Designing a minibinder against a DUF1090 family protein

The surface in question mixes helices with loops and sets hydrophobic side chains among acidic ones. It belongs to a DUF1090 family protein from the Telluria group, whose sequence here may be a single domain.

Target: MMQMKTLAVLACFMASGTTQASSATPKDVQAFIRNANACEHFAGEFDGSLSEKRQREIERSVVKHCQAAQKQLEQLSAKYKNDPRVSEIIRAQTNDSVTSFR

Starting binder, 87 residues: DKNIYILKILRIMLRKLFKKLKNKKKGGKGGKKMTIKEFKKEAEKLIKYAEEQKSKLKEDSDEYKLYSEFIKEMKEDFKEVLKELEN

A model of the two together, with the target as the first chain:
Amino acid sequence: MMQMKTLAVLACFMASGTTQASSATPKDVQAFIRNANACEHFAGEFDGSLSEKRQREIERSVVKHCQAAQKQLEQLSAKYKNDPRVSEIIRAQTNDSVTSFR
Amino acid sequence: DKNIYILKILRIMLRKLFKKLKNKKKGGKGGKKMTIKEFKKEAEKLIKYAEEQKSKLKEDSDEYKLYSEFIKEMKEDFKEVLKELEN
């Protein structure tokens, strides 16, 4: 009887103590932000008068960063679903180029 | 596979071009006012790029048809936007 009440109290205490220690942007989220920003940057660099070589470089960069950002977005959204602060950072740093590359 | 990615890139580029035109008052970094003359020039560059990518495809392929439809839709969208700006 008394031991079962003690276990319930311990579970509640552990759940409340760890989430607020994370005040900085995690390094895996920072990597996502870099890819998301690169995705949007290179997608905006198109110019039809560019050399064929430069157009191919831009295409490669868009594919590389937009695909990486989409994969990271899926993984990080799941990883941080119970951390409202980090989840908001992920949402705020997600741009139309990342979500439209599907 | 590669051709599907290029079409996705074209959609992003088209969306960004329209955002620059619609967002005249946003003068921040990377956000420039775009005149109708500048919009026409950028639209022609985008059409040229899309037609060049289409020319590399076999004319009887499904990809060629998708590019042709996309280019047609893109030209119609440009025409509609320009018509609105004149009125």
């Amino acid at each position: 009887m008394m031991q079962m009440k003690t276990l319930a109290v311990l579970a509640c205490f552990m759940a409340s103590g760890t989430t607020q220690a994370s005040s900085a942007t995690p390094k895996d989220v920072q990597a996502f932000i870099r890819n998301a920003n690169a995705c949007e940057h290179f997608a905006g660099e198109f110019d039809g008068s560019l050399s064929e070589k430069r157009q191919r470089e831009i295409e490669r960069s868009v594919v590389k960063h937009c695909q990486a950002a989409q994969k990271q977005l899926e993984q990080l959204s799941a990883k941080y679903k119970n951390d409202p602060r980090v989840s908001e950072i992920i949402r705020a740093q997600t741009n139309d180029s990342v979500t439209s590359f599907r | 596979d590669k051709n599907i990615y290029i079409l996705k890139i074209l959609r992003i580029m088209l969306r960004k071009l329209f955002k620059k035109l619609k967002n005249k008052k946003k003068g921040g970094k990377g956000g420039k006012k775009m005149t109708i003359k500048e919009f026409k020039k950028e639209a022609e560059k985008l059409i040229k790029y899309a037609e060049e990518q289409k020319s590399k495809l076999k004319e009887d392929s499904d990809e060629y048809k998708l590019y042709s439809e996309f280019i047609k839709e893109m030209k119609e969208d440009f025409k509609e936007v320009l018509k609105e700006l004149e009125n």

All structures and outcomes here are model predictions, and none has been tested by experiment. Each step mutates the baseline, the best binder so far, and is compared with it.

1. The model cannot place the starting binder reliably. Does Y5F+K45P, in its first and second helices, change that? The variant ranks about the same and still has no settled position. The baseline stays.

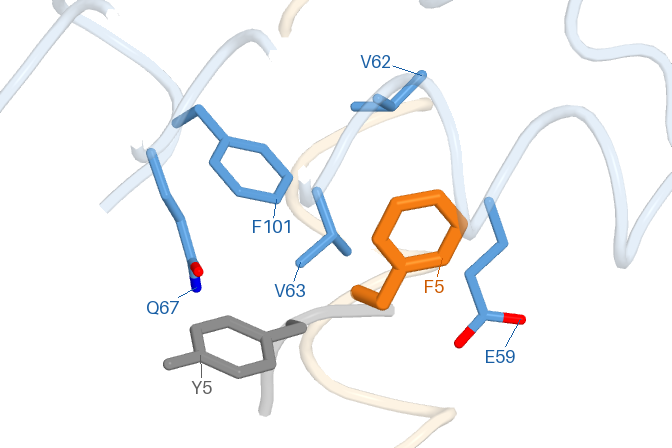
Y5F near target Glu59, Val62, Val63, Gln67 and Phe101, with the old side chain gray, the new one orange and target residues blue. Each close-up shows one of several predicted models, with close polar atoms joined by dashes; the description keeps to bonds found in a majority of the models.

2. What about L7I, which only moves a branch on a first-helix side chain with no known contacts? It ranks higher and becomes the baseline, now with a defined binding position. Ile7 makes no lasting contact with the target, so the effect may be indirect.

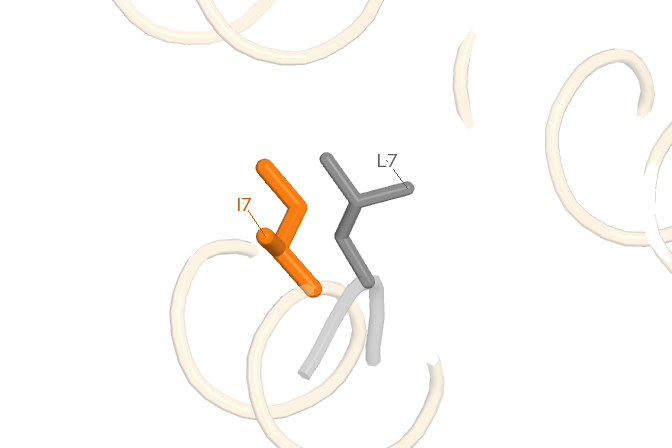
L7I, with no target residue close enough to draw.

3. Binder Ile9 rests against target Phe46, Glu59 and Val62. How does the aromatic ring of I9Y fare there? It scores below the baseline and is dropped. Tyr9 touches the same three residues and contacts appear elsewhere, so the contacts do not explain the loss. The ring may be too bulky.

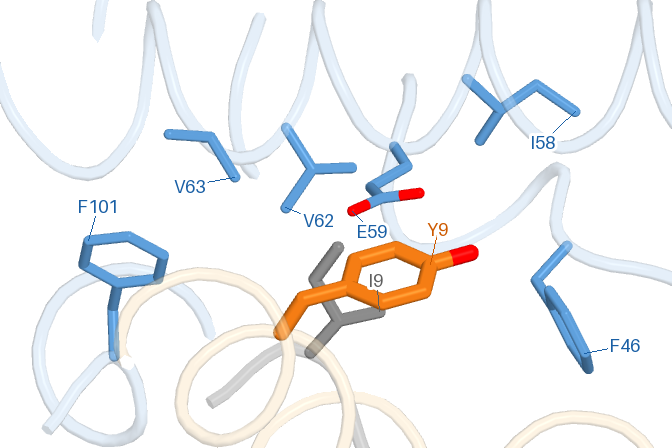
I9Y beside target Phe46, Glu59 and Val62.

4. Binder Arg11 hydrogen-bonds to the backbone of target Arg102, while Lys16 forms a salt bridge with target Glu40 and touches Ala43. What does R11Q+K16G do? The variant ranks far lower, cannot be placed reliably and is discarded. Glutamine may fall short of the backbone and glycine may loosen the helix, but the effects cannot be separated.

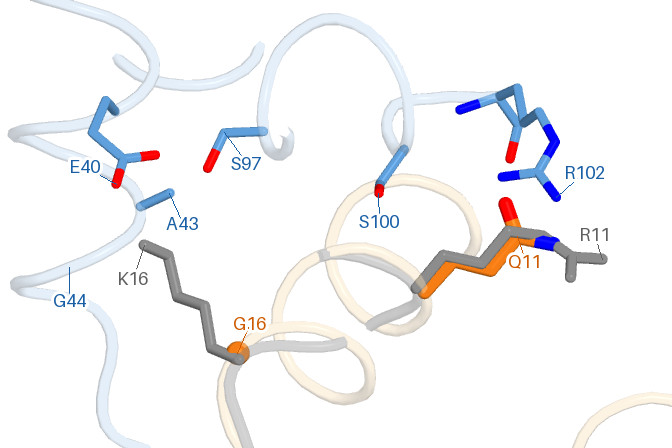
R11Q+K16G laid onto the earlier pose, near target Glu40, Ala43 and Arg102.

5. Binder Met13 lies against target Ala43 and Phe46. How does M13Y compare? By the model, it is far less likely to bind, and its position becomes uncertain. A rigid ring probably cannot fit where flexible methionine does, and Met13 stays.

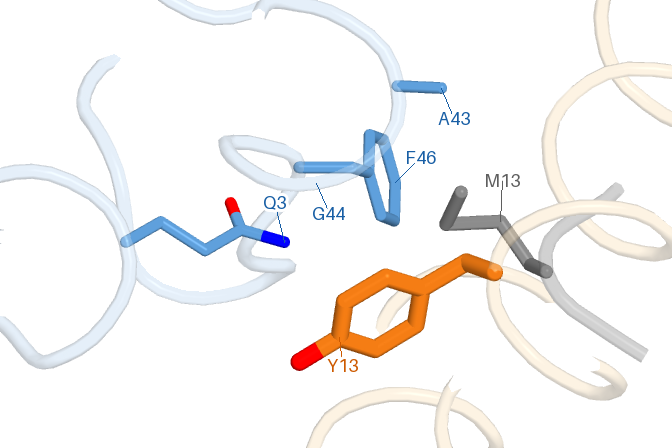
M13Y near target Ala43, Gly44 and Phe46.

6. Binder Tyr5 touches target Val63 and hydrogen-bonds to Gln67, while Lys20 has no regular partner. What comes of Y5Q+K20R? The pair scores above the baseline and is kept. Gln5 retains the Val63 contact without the hydrogen bond, and Arg20 finds no steady partner. The ring seems dispensable, though the contacts leave the gain unexplained.

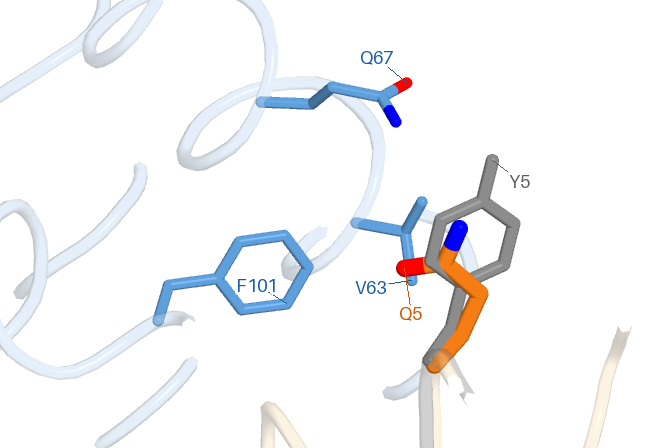
Y5Q beside target Val63, Gln67 and Phe101.

7. Binder Ile9 now meets target Phe46, Glu59, Val62 and Phe101, and Lys16 still engages target Glu40 and Ala43. What happens when I9V+K16A shortens both? The design ranks better, and both mutations carry forward. Val9 gives up only Phe46, while Ala16 grazes target Ala43 and Gly44. Binder Ile12 gains target Val62, Arg15 trades contact with target Asp96 for a hydrogen bond to Ser100, and Lys19 switches its salt bridge from target Asp96 to Glu40. Smaller side chains may let the helix settle better, with alanine supporting it as glycine would not.

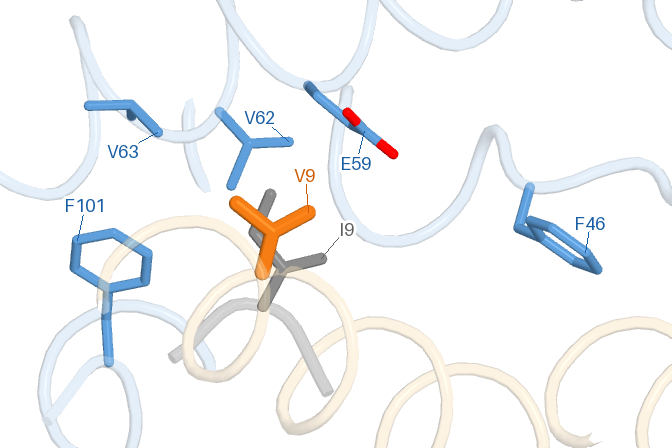
I9V among target Phe46, Glu59, Val62 and Phe101.

8. Binder Arg15 forms a salt bridge with target Asp96 and hydrogen-bonds to Ser100, while Lys29 sits in a loop without steady target contact. Where does R15V+K29V land? It falls far below the baseline and is set aside. Val15 only brushes its two neighbors, Val29 gains nothing, and binder Met13 and Tyr49 each lose a contact. Losing arginine's reach and charge is the likelier cause.

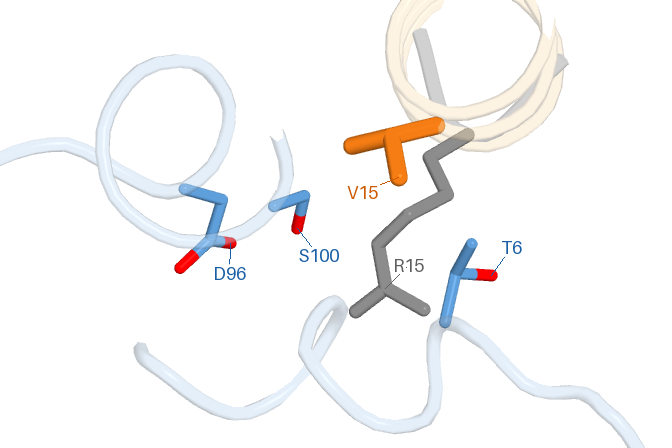
R15V near target Asp96 and Ser100, with the old binder laid onto the new pose.

9. Binder Lys8 leans on target Phe101 and Arg102, and Tyr49 touches target Gln55 and hydrogen-bonds to Glu59. Neither Lys29 nor the third helix's Phe70 has a steady target contact. What is the effect of K8A+K29Y+Y49H+F70L? The model finds it more likely to bind, making it the baseline. Ala8 keeps both contacts, His49 keeps the hydrogen bond, and binder Ile6 now reaches target Glu59. Tyr29 and Leu70 add no contacts. Removing a positive charge beside target Arg102 may help, but no single mutation can take the credit.

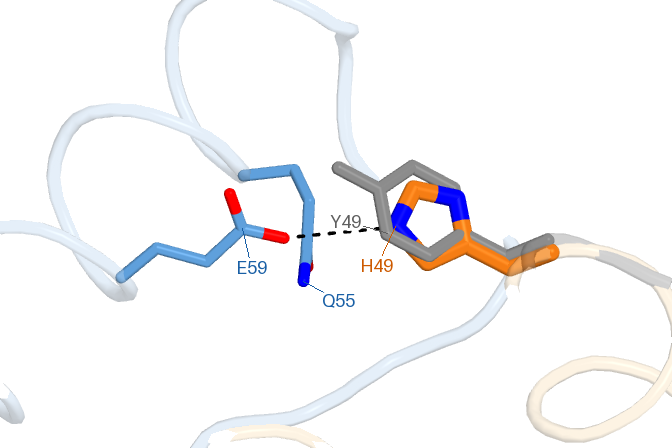
Y49H beside target Gln55 and Glu59.

10. Binder Ala8 and Val9 both touch target Phe101, Glu42 hydrogen-bonds to the backbone of target Gly48 near the like-charged Asp47, and Leu46 meets target Phe46. How does A8Q+V9N+E42N+L46F do? It ranks far worse, loses its defined position and is rejected. Polar Asn9 on a hydrophobic patch is one suspect among the four.

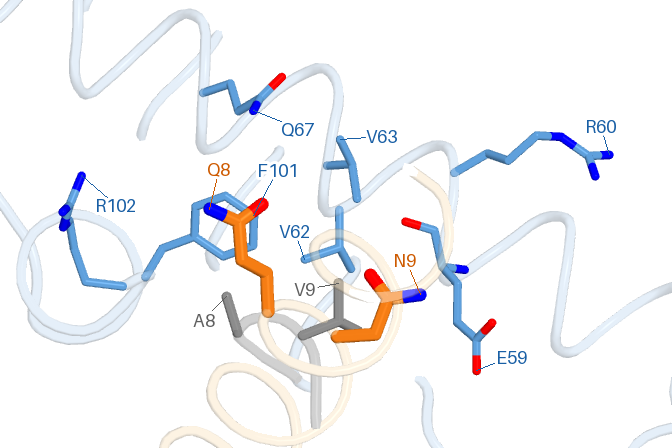
A8Q and V9N, laid onto the earlier pose, near target Glu59, Val62, Phe101 and Arg102.

11. Binder Arg15 holds target Asp96 and Ser100, and Glu42 sits near target Asp47. What if R15K+E42K puts lysine at both? The variant scores far below the baseline, which stands. Lys42 does form a salt bridge with Asp47, but Lys15 loses both its salt bridge and its hydrogen bond, and binder Lys45 leaves target Phe46. Charge alone seems not to replace arginine's forked, hydrogen-bonding tip.

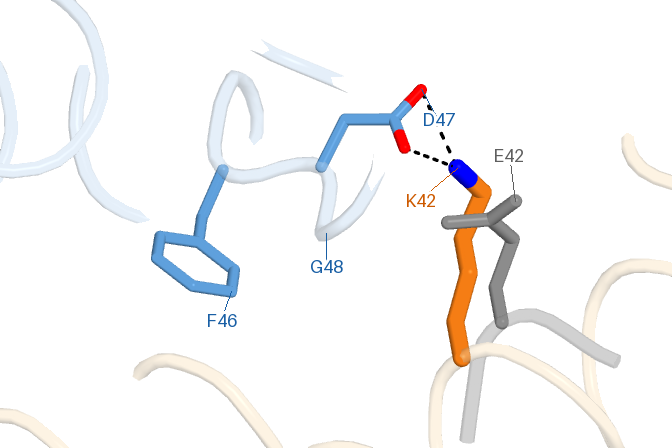
E42K beside target Phe46, Asp47 and Gly48.

12. Binder Lys45 lies along target Phe46 and Gly48. Does shortening it with K45S matter? The ranking is essentially unchanged, and the baseline remains. Ser45 still touches Phe46, which suggests that lysine's length and charge add little.

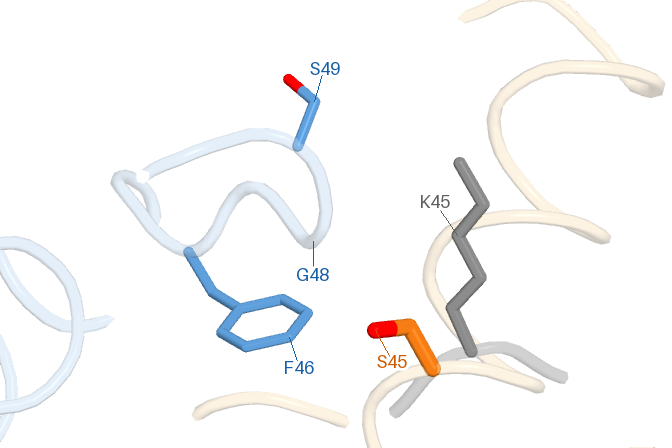
K45S near target Phe46, Gly48 and Ser49.

13. With binder Arg15 bonded to target Asp96 and Ser100, and Glu42 to the backbone of target Gly48, what does R15T+E42Y bring? It ranks far lower and is not kept. Tyr42 settles against target Phe46 and Gly48, but Thr15 has no lasting contact, and binder Ile6 and Met13 lose or change partners. The missing arginine may again outweigh any gain at position 42.

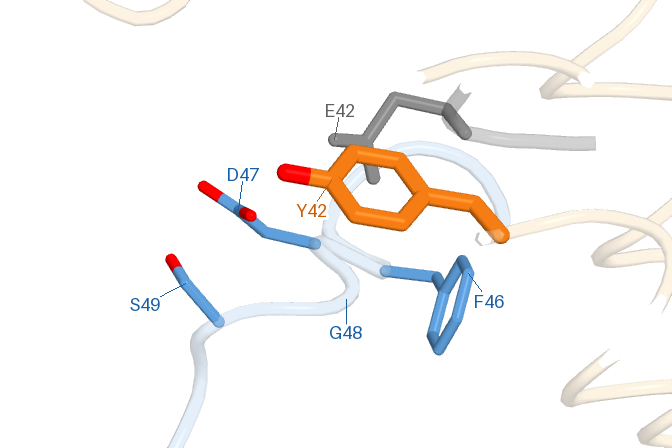
E42Y beside target Phe46, Asp47 and Gly48.

14. Binder Val9 touches target Glu59, Val62 and Phe101, and His49 hydrogen-bonds to the same glutamate. How does V9K+H49Y fare near this acid? The model rates it far less likely to bind and finds no dependable position, so the baseline holds. Earlier baselines accommodated Tyr49, which points to Lys9 bringing a charge against hydrophobic residues.

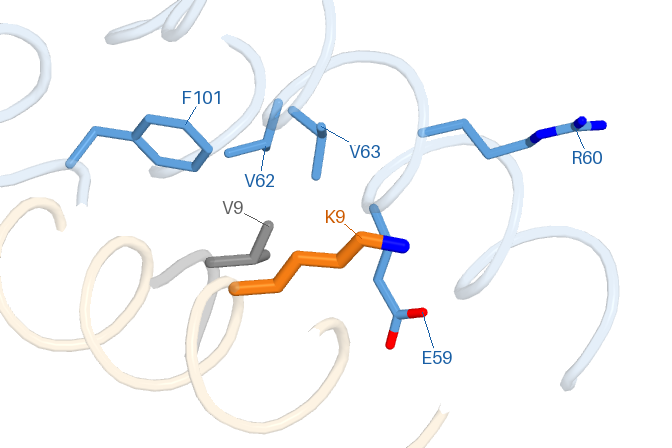
V9K near target Glu59, Val62 and Phe101.

15. Binder Arg20 now skims target Gly44 and Phe46, while Arg15 keeps its bonds to target Asp96 and Ser100. What follows from R15H+R20Y? The design ranks far worse, cannot be placed with confidence and is dropped. Histidine is shorter and mostly uncharged, so it probably cannot hold Asp96, though Tyr20 may share the blame.

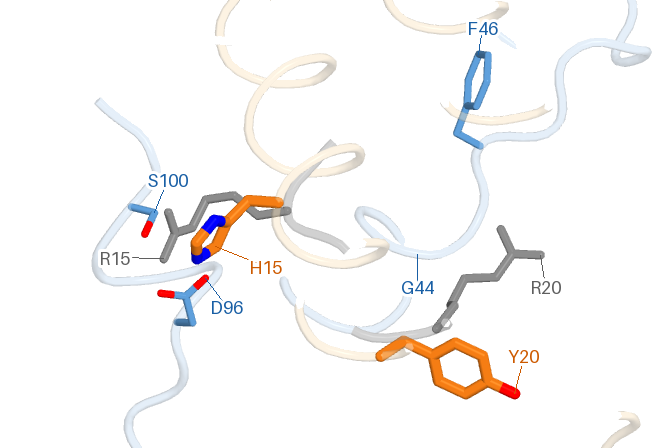
R15H+R20Y laid onto the earlier pose, near target Gly44, Phe46, Asp96 and Ser100.

16. Gly27, in a binder loop, has no regular contact with the target. Does G27A make a difference? It scores below the baseline, so glycine stays. Ala27 makes no steady contact either, and the interface offers no explanation. The loop may need glycine's flexibility.

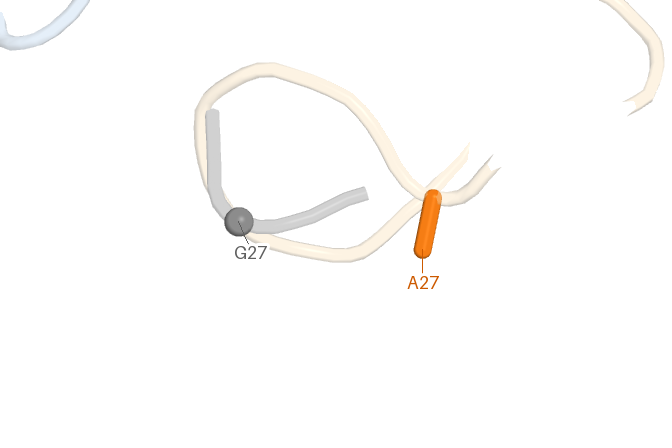
G27A, with the old binder laid onto the new pose and no target residue close enough to draw.

17. Binder Leu46 rests against target Phe46, and Lys56 just reaches target Glu52. What do the conservative swaps L46I+K56R do? They rank far lower and are discarded. Ile46 still meets Phe46, while Arg56 drifts out of contact. Binder Arg11 shifts its backbone hydrogen bond from target Arg102 to Ser100, and Ile6 and Lys45 lose contacts. Isoleucine's different branching may nudge the helices, though neither mutation is tried alone.

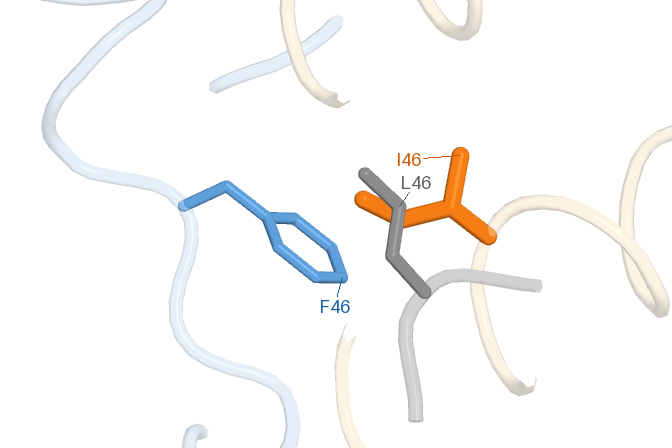
L46I beside target Phe46.

The best design is the one from step 9, carrying Y5Q+L7I+K8A+I9V+K16A+K20R+K29Y+Y49H+F70L. It ranks far above the start and has a confidently predicted interface.

Final binder: DKNIQIIAVLRIMLRALFKRLKNKKKGGYGGKKMTIKEFKKEAEKLIKHAEEQKSKLKEDSDEYKLYSELIKEMKEDFKEVLKELEN

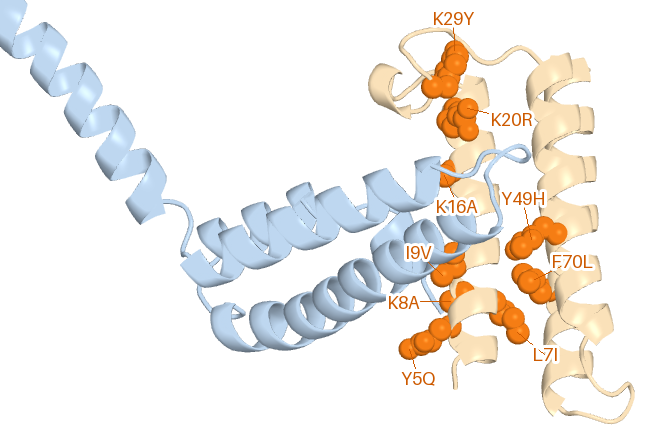
The final complex, with the target pale blue, the binder pale orange and side chains that differ from the start as orange spheres.

The predictions favor a first helix that lays compact hydrophobic side chains on the target: Val9 on Val62 and Phe101, Ile12 between those residues and Ala43, and Met13 on Ala43 and Phe46. Alanine suffices at binder positions 8 and 16. Around this core, they favor Arg15 bonded to target Asp96 and Ser100, since every variant lacking it ranks far lower, although each carries a second mutation. In the final model, binder Lys19 also pairs with target Asp96, Arg11 hydrogen-bonds to the backbone of target Arg102, and Gln5 to target Gln67. The second helix adds Leu46 against target Phe46 and His49 bonded to target Glu59, while position 45 tolerates serine.

The predictions argue against tyrosine at binder positions 9 and 13 and alanine at loop position 27. Less directly, they disfavor polar or charged residues at 9, glycine at 16 and replacing Leu46.